# Side-chain replacements in a nanobody against a Marinococcus HPr protein

Target, an HPr family phosphocarrier protein from Marinococcus (possibly a single domain of it): MKQHSVRINLEEGLQARNTTALVRHALGYDCDIMVGKEDRWVDGKSLMGMMNLHGRKHEWLTLVTDGKEEATAMDALTAFLTTASSPKTGYSGSS

Starting nanobody (VHH, 122 residues): QVQLQESGGGLVQAGGSLRLSCAASGTISGGSIMGWYRQAPGKEREFVATIRIFGRTKYADSVKGRFTISRDNAKNTVYLQMNSLKPEDTAVYYCAVKQFPSGPGPRNSQYWGQGTQVTVSS

The predicted pose of the binder on its target:
Amino acid sequence: MKQHSVRINLEEGLQARNTTALVRHALGYDCDIMVGKEDRWVDGKSLMGMMNLHGRKHEWLTLVTDGKEEATAMDALTAFLTTASSPKTGYSGSS
Amino acid sequence: QVQLQESGGGLVQAGGSLRLSCAASGTISGGSIMGWYRQAPGKEREFVATIRIFGRTKYADSVKGRFTISRDNAKNTVYLQMNSLKPEDTAVYYCAVKQFPSGPGPRNSQYWGQGTQVTVSS
Repeated sequence: MKQHSVRINLEEGLQARNTTALVRHALGYDCDIMVGKEDRWVDGKSLMGMMNLHGRKHEWLTLVTDGKEEATAMDALTAFLTTASSPKTGYSGSS
Repeated sequence: QVQLQESGGGLVQAGGSLRLSCAASGTISGGSIMGWYRQAPGKEREFVATIRIFGRTKYADSVKGRFTISRDNAKNTVYLQMNSLKPEDTAVYYCAVKQFPSGPGPRNSQYWGQGTQVTVSS
């Protein structure tokens, strides 16, 4: 089981496009994924659940991954949420 | 504070069944793992089963196919259905809850019940 807190760096946060992309990544991993914000917890593989978190840029999420691909899933979801390409290069909302 | 109370233990003949319940009181975050552990006399406490809020379960090899863990999130209650009981299953069974922090900073995240005795006679 892996546990990690991440600060959202997606320009538009977890709005529909970003959340759909995140959930599509999460669905590809053979493990449980739980995502928490301010004592609210949702299934990381549930689009409706993730939308209901209303995650905004600079807010903290706690990720918990547990299963066969728990480490790979944690790394991928952390990278997605914190995107290394955050410099102002003329686009936003993706890595 | 979280307080855990086990029930449903007792004496049963080998091959019989018991259903344990554990009710949690106090504040439990939605991001929790509930589970059962057991301790036989003179032995260390050992893992039996866990269940996550979204239903994924894990079992010790010694109980797979015989025990079933379930949870009712509305009642903050976890159950252990124990079938095909063996004398080796005799132990005090403890309920446990592990909670995850929802923000930065470490928190004590594990709580234990007082235990319920299960005795399986041959």

The site lies mainly on the target's β-strands and adjoining loops, where hydrophobic and acidic side chains sit close together. All structures and binding effects described here are computed, and none is measured. Residues are numbered sequentially along each chain, without an antibody numbering scheme. Each candidate is built on the baseline, the best design so far, and compared with it.

## Candidate 1: R52Y

R52 lies in CDR2 of the starting nanobody, which cannot be placed reliably on the target and so has no assignable contacts. R52Y is predicted to improve binding and becomes the baseline. Y52 rests against target D32 and M34. Its ring probably offers the methionine a firmer surface than a flexible, charged arginine does.

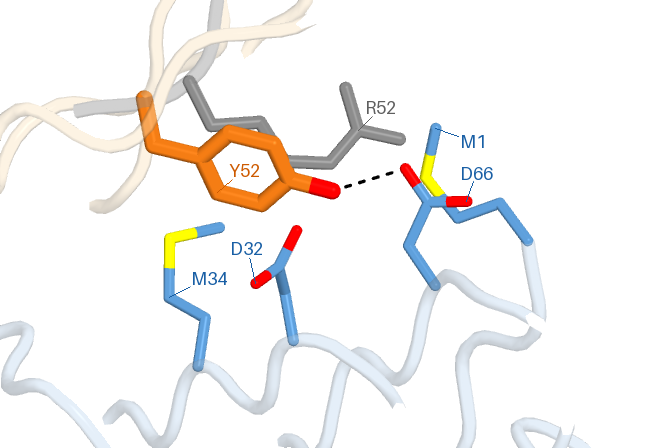
R52Y near target M1, D32, M34 and D66, with the old side chain in gray, the new one in orange and target residues in blue. Throughout, dashed lines are the polar contacts of just the one model drawn; the text goes by what most predictions agree on, which may be fewer bonds.

## Candidate 2: Y52N + F100L + P104G

Y52 contacts target D32 and M34. In CDR3, F100 lies among target M1, Q3, M34, W41 and V64, and P104 meets W60. Predicted affinity is essentially unchanged, and the baseline stays. N52 still reaches M34, and L100 keeps M34, W41 and V64. G104 makes no lasting contact, and binder G103 loses its backbone hydrogen bonds to target S5 and T62. The retained hydrophobic contacts may explain why these losses are tolerated.

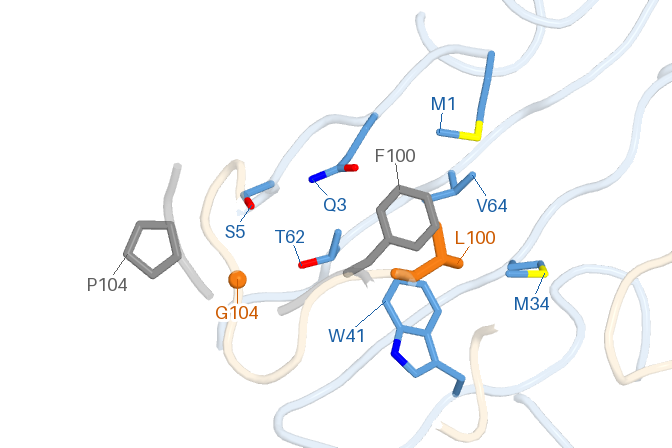
F100L and P104G with target M1, Q3, S5, M34, W41, T62 and V64.

## Candidate 3: K58Y

K58, in CDR2, forms salt bridges with target D32 and D66. With K58Y, predicted binding is weaker, and the replacement is dropped. The model no longer settles on a binding mode. Tyrosine cannot form these salt bridges, and its bulky ring may fit poorly beside the aspartates.

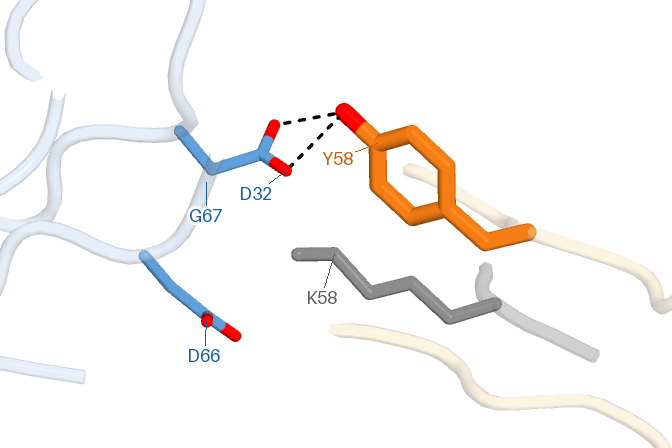
K58Y with target D32, D66 and G67.

## Candidate 4: F100H

F100 occupies the largely hydrophobic patch of target M1, Q3, M34, W41 and V64. F100H is a poorer predicted binder and is not kept. Its placement on the target is uncertain. Because leucine is tolerated in candidate 2, the likely problem is the polarity of histidine against a nonpolar surface.

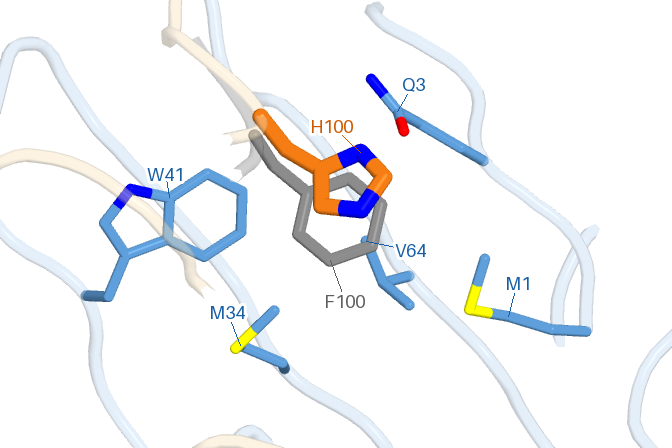
F100H with target M1, Q3, M34, W41 and V64.

## Candidate 5: F54Y

F54, in CDR2, sits against target M34, V42 and D43. F54Y leaves predicted binding about the same, so the baseline retains phenylalanine. The tyrosine ring meets the same residues, and its hydroxyl finds no hydrogen-bond partner on the target in this model.

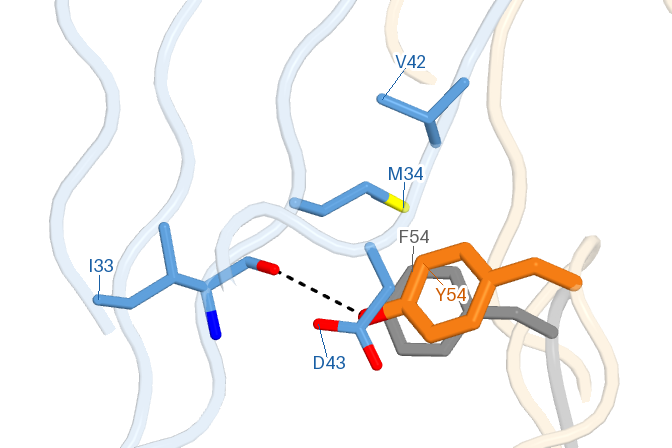
F54Y with target I33, M34, V42 and D43.

## Candidate 6: G105I

G105, in CDR3, only grazes target S5. Predicted affinity holds steady with G105I, which is not adopted. I105 is just as peripheral, so its added bulk probably buries little surface. Elsewhere, the backbone of binder F100 gains a hydrogen bond to target W41 and binder P106 meets target Q3, without evident benefit.

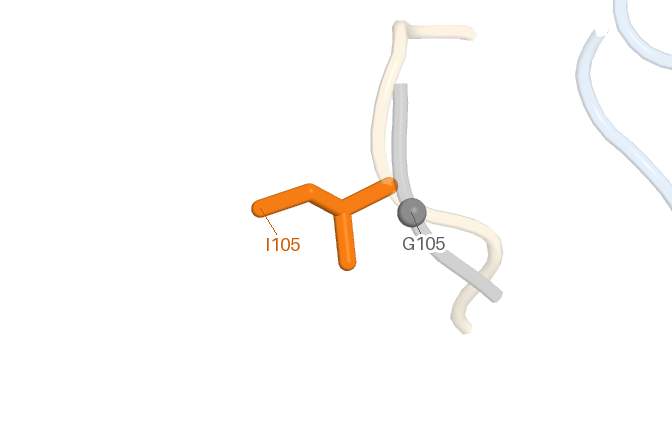
G105I, with no target residue near enough to be drawn.

## Candidate 7: R56E + F100M + G103D

R56, in CDR2, forms a salt bridge with target D32. F100 covers the patch around target M34 and W41, and the G103 backbone hydrogen-bonds to target S5 and T62. The combination is predicted to impair binding and is discarded. No dependable model of the complex emerges. Glutamate may be repelled by D32, and aspartate may crowd the close backbone approach at 103, but the three effects cannot be separated.

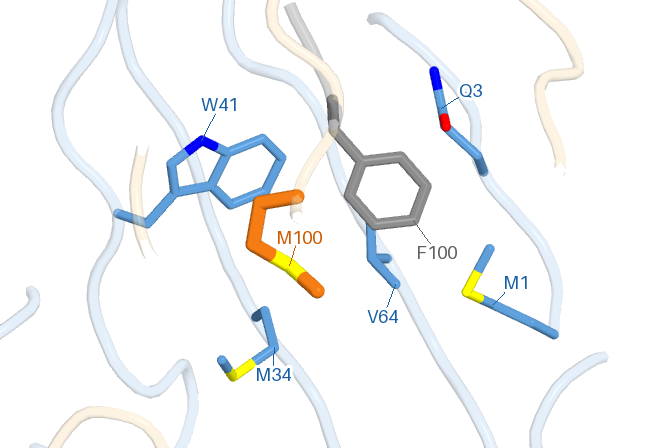
F100M with target M1, Q3, M34, W41 and V64.

## Candidate 8: P101Y + S102F + R107K

All three positions are in CDR3. P101 brushes target W41 and T62, and R107 brushes Q3. S102 contacts target K37 and E38 and hydrogen-bonds to the E38 backbone. Predicted affinity increases, and all three replacements enter the baseline.

F102 gives up the hydrogen bond but spreads across target G36, K37, E38, W60 and L61. Y101 remains marginal, while the K107 backbone bonds to target Q3. The broader coverage at 102 is a plausible source of the gain, although no candidate isolates it.

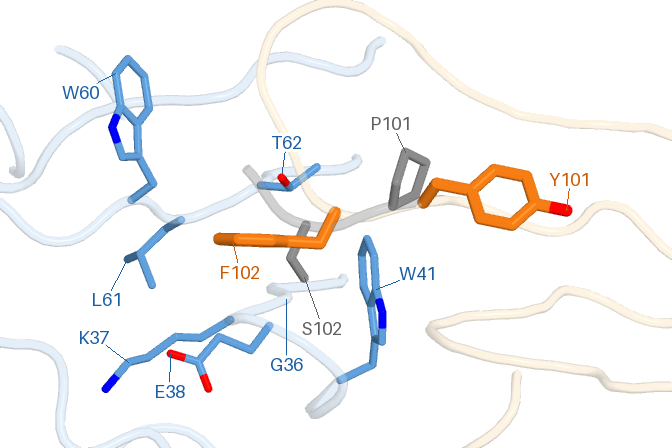
S102F and P101Y with target G36, K37, E38, W41, W60, L61 and T62.

## Candidate 9: F54Y

F54 still lies against target M34, V42 and D43, now in a nanobody with an altered CDR3. Predicted binding is much stronger with F54Y, which joins the baseline. Y54 keeps these contacts and adds a hydrogen bond to the backbone of target I33. The same replacement is neutral in candidate 5, so the new CDR3 may position the nanobody in a way that lets the hydroxyl reach a partner.

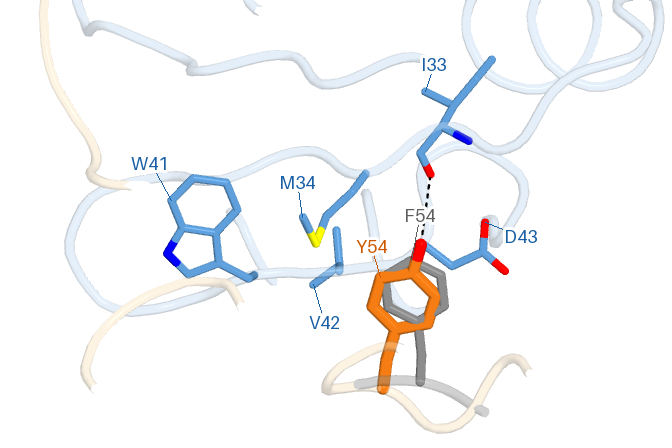
F54Y with target I33, M34, W41, V42 and D43.

## Candidate 10: G30K + Y54F + R56S

G30, in CDR1, lightly touches target W41. Y54 bonds to the target I33 backbone, and R56 pairs with D32. Predicted affinity decreases sharply, and the baseline stands.

K30 and S56 make only glancing contacts. F54 stays on the target but lacks the hydroxyl, and binder K58 loses its salt bridge to target D66. New links from binder Y52 to target D32 and binder K98 to target D66 do not compensate. Undoing F54Y probably contributes, as may the lost charge at 56.

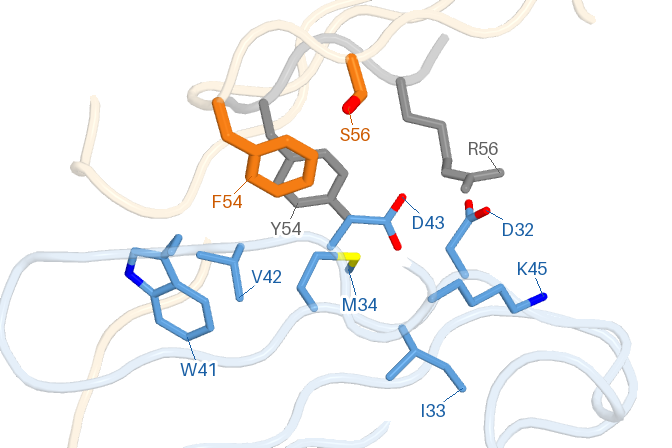
Y54F and R56S with target D32, I33, M34, W41, V42, D43 and K45.

## Candidate 11: Q110Y

Q110, late in CDR3, has no persistent contact with the target. Q110Y is a far poorer predicted binder and is set aside. Y110 just reaches target M1. Meanwhile, binder Y54 loses its bond to target I33, and binder F100 and K107 lose their contacts with target Q3. The ring may disturb the CDR3 conformation, but its own contacts do not explain so large an effect.

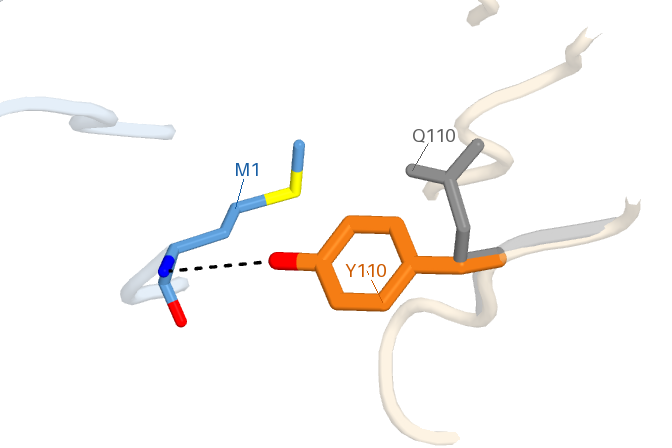
Q110Y near target M1, with the old binder laid onto the new pose.

## Candidate 12: Y52T

In this baseline, Y52 leans on target D32. Y52T is predicted to impair binding severely, and tyrosine stays. T52 does not engage the target, binder Y54 loses both target M34 and its bond to I33, and binder K58 parts from target D66. The short, branched threonine may fail to support the surrounding CDR2 contacts. Asparagine, tolerated in the different background of candidate 2, does still reach the target.

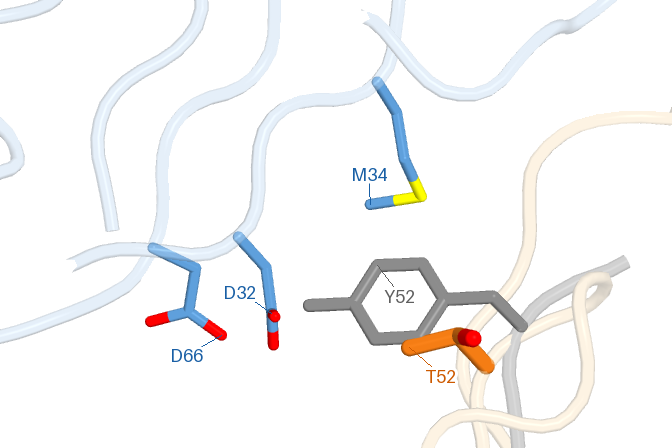
Y52T with target D32, M34 and D66.

## Candidate 13: G30M + Y54H + P106S

G30 skims target W41, Y54 contacts M34, V42, D43 and the I33 backbone, and P106 in CDR3 rests on target Q3. Predicted binding is much weaker, and none of the three is kept.

M30 settles against W41 and S106 hydrogen-bonds to Q3, but H54 retains only D43. Binder R56 also comes close to the like-charged target K45, and binder K58 loses target D66. The smaller, more polar ring at 54 is a plausible cause, though it is not tested alone.

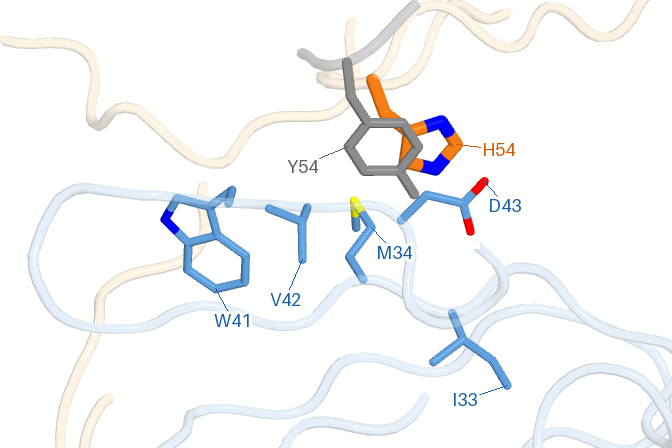
Y54H with target I33, M34, W41, V42 and D43.

## Candidate 14: R56S

R56 lies against target D32 and forms a salt bridge with it. Predicted affinity decreases steeply with R56S, so arginine remains. S56 has no stable contact, and the links from binder Y54 to target I33 and binder K58 to target D66 also disappear. A new hydrogen bond from binder Y52 to D32 does not make up for them. The long, positive side chain appears to anchor CDR2, consistent with the declines in candidates 7 and 10.

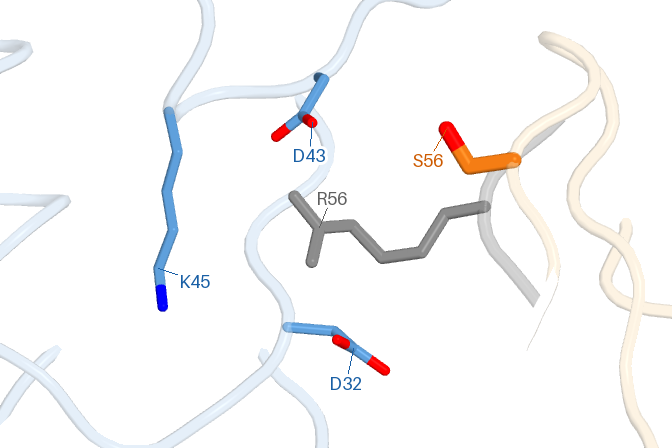
R56S with target D32, D43 and K45.

## Candidate 15: G31S + Y54W + G105I

G31, in CDR1, is at the fringe of target M34 and W41. Y54 sits by target M34, V42 and D43 and bonds to I33, while G105 has no regular contact. This candidate is a much poorer predicted binder and is not carried forward.

The nanobody shifts on the target. S31 hydrogen-bonds to target D39 and W41, W54 moves onto M34, W41 and V64, and I105 remains unengaged. Binder Y52 loses its contact with target D32, and binder K58 its salt bridge there. The larger indole or the new serine may draw CDR2 away from the aspartate.

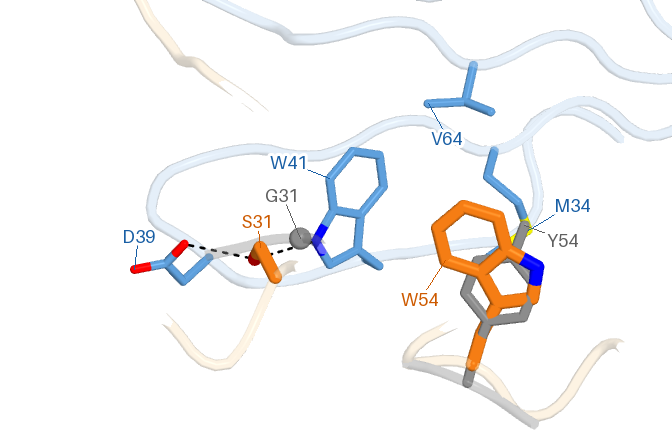
Y54W and G31S with target M34, D39, W41 and V64, the old binder being laid onto the new pose.

## Candidate 16: K58H + F102Y + P106L

K58 pairs with target D32 and D66, F102 covers G36, K37, E38, W60 and L61, and P106 contacts Q3. Together the replacements are predicted to improve binding, and they enter the baseline.

H58 trades the salt bridges for close contact and a hydrogen bond with D32. This suggests that a compact hydrogen-bonding ring can serve where tyrosine does not. Y102 keeps the phenylalanine's contacts and adds a bond to the target W60 backbone, and the L106 backbone bonds to Q3. The gain cannot be assigned to any one replacement.

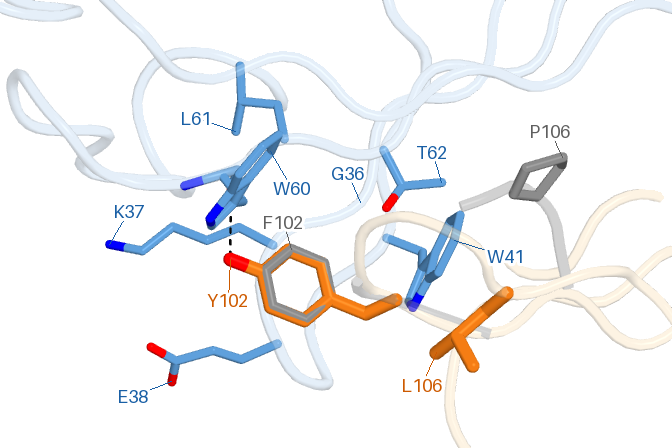
F102Y and P106L with target G36, K37, E38, W41, W60, L61 and T62.

## The resulting design

Candidate 16 is the best design overall: QVQLQESGGGLVQAGGSLRLSCAASGTISGGSIMGWYRQAPGKEREFVATIYIYGRTHYADSVKGRFTISRDNAKNTVYLQMNSLKPEDTAVYYCAVKQFYYGPGLKNSQYWGQGTQVTVSS

It carries R52Y + F54Y + K58H + P101Y + S102Y + P106L + R107K. Its predicted binding is far stronger than that of the starting nanobody, and its interface is modelled with confidence. The bond from binder Y54 to target I33 is not among its contacts, so that bond alone may not explain the preference for tyrosine.

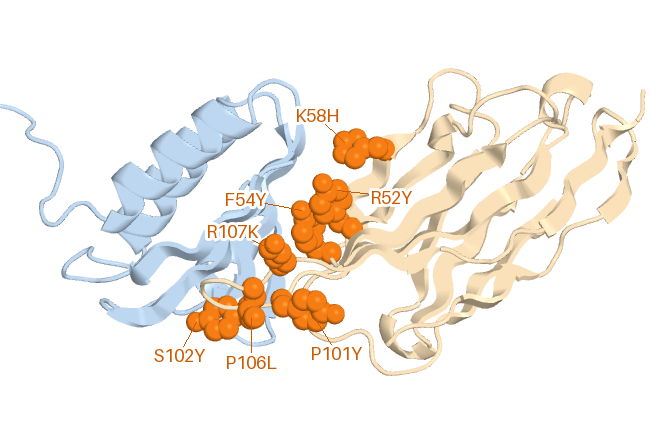
The final complex, with the target in pale blue, the binder in pale orange and side chains that differ from the start as orange spheres.

## What the predictions favor for this target

Around target D32, the predictions favor a cluster of CDR2 partners: tyrosine at 52, arginine at 56, and lysine or histidine at 58. Tyrosine is preferred at binder 54, against target M34, V42 and D43, although its advantage appears only after CDR3 is altered.

In CDR3, position 100 suits a nonpolar side chain over target M34, W41 and V64, with phenylalanine retained and leucine tolerated in combination. The best designs place an aromatic ring at 102, across target G36 to E38, W60 and L61. The final design also keeps glycine at 103, whose backbone bonds to target S5 and T62, and engages target Q3 through binder L106 and N108.

The predictions disfavor threonine at 52, serine at 56, tyrosine at 58 or 110, and histidine at 100. Combinations that put histidine or tryptophan at 54, or acids at 56 and 103, also fare poorly. Added contacts from CDR1 do not rescue predicted binding when the CDR2 interactions around target D32 and M34 are disrupted.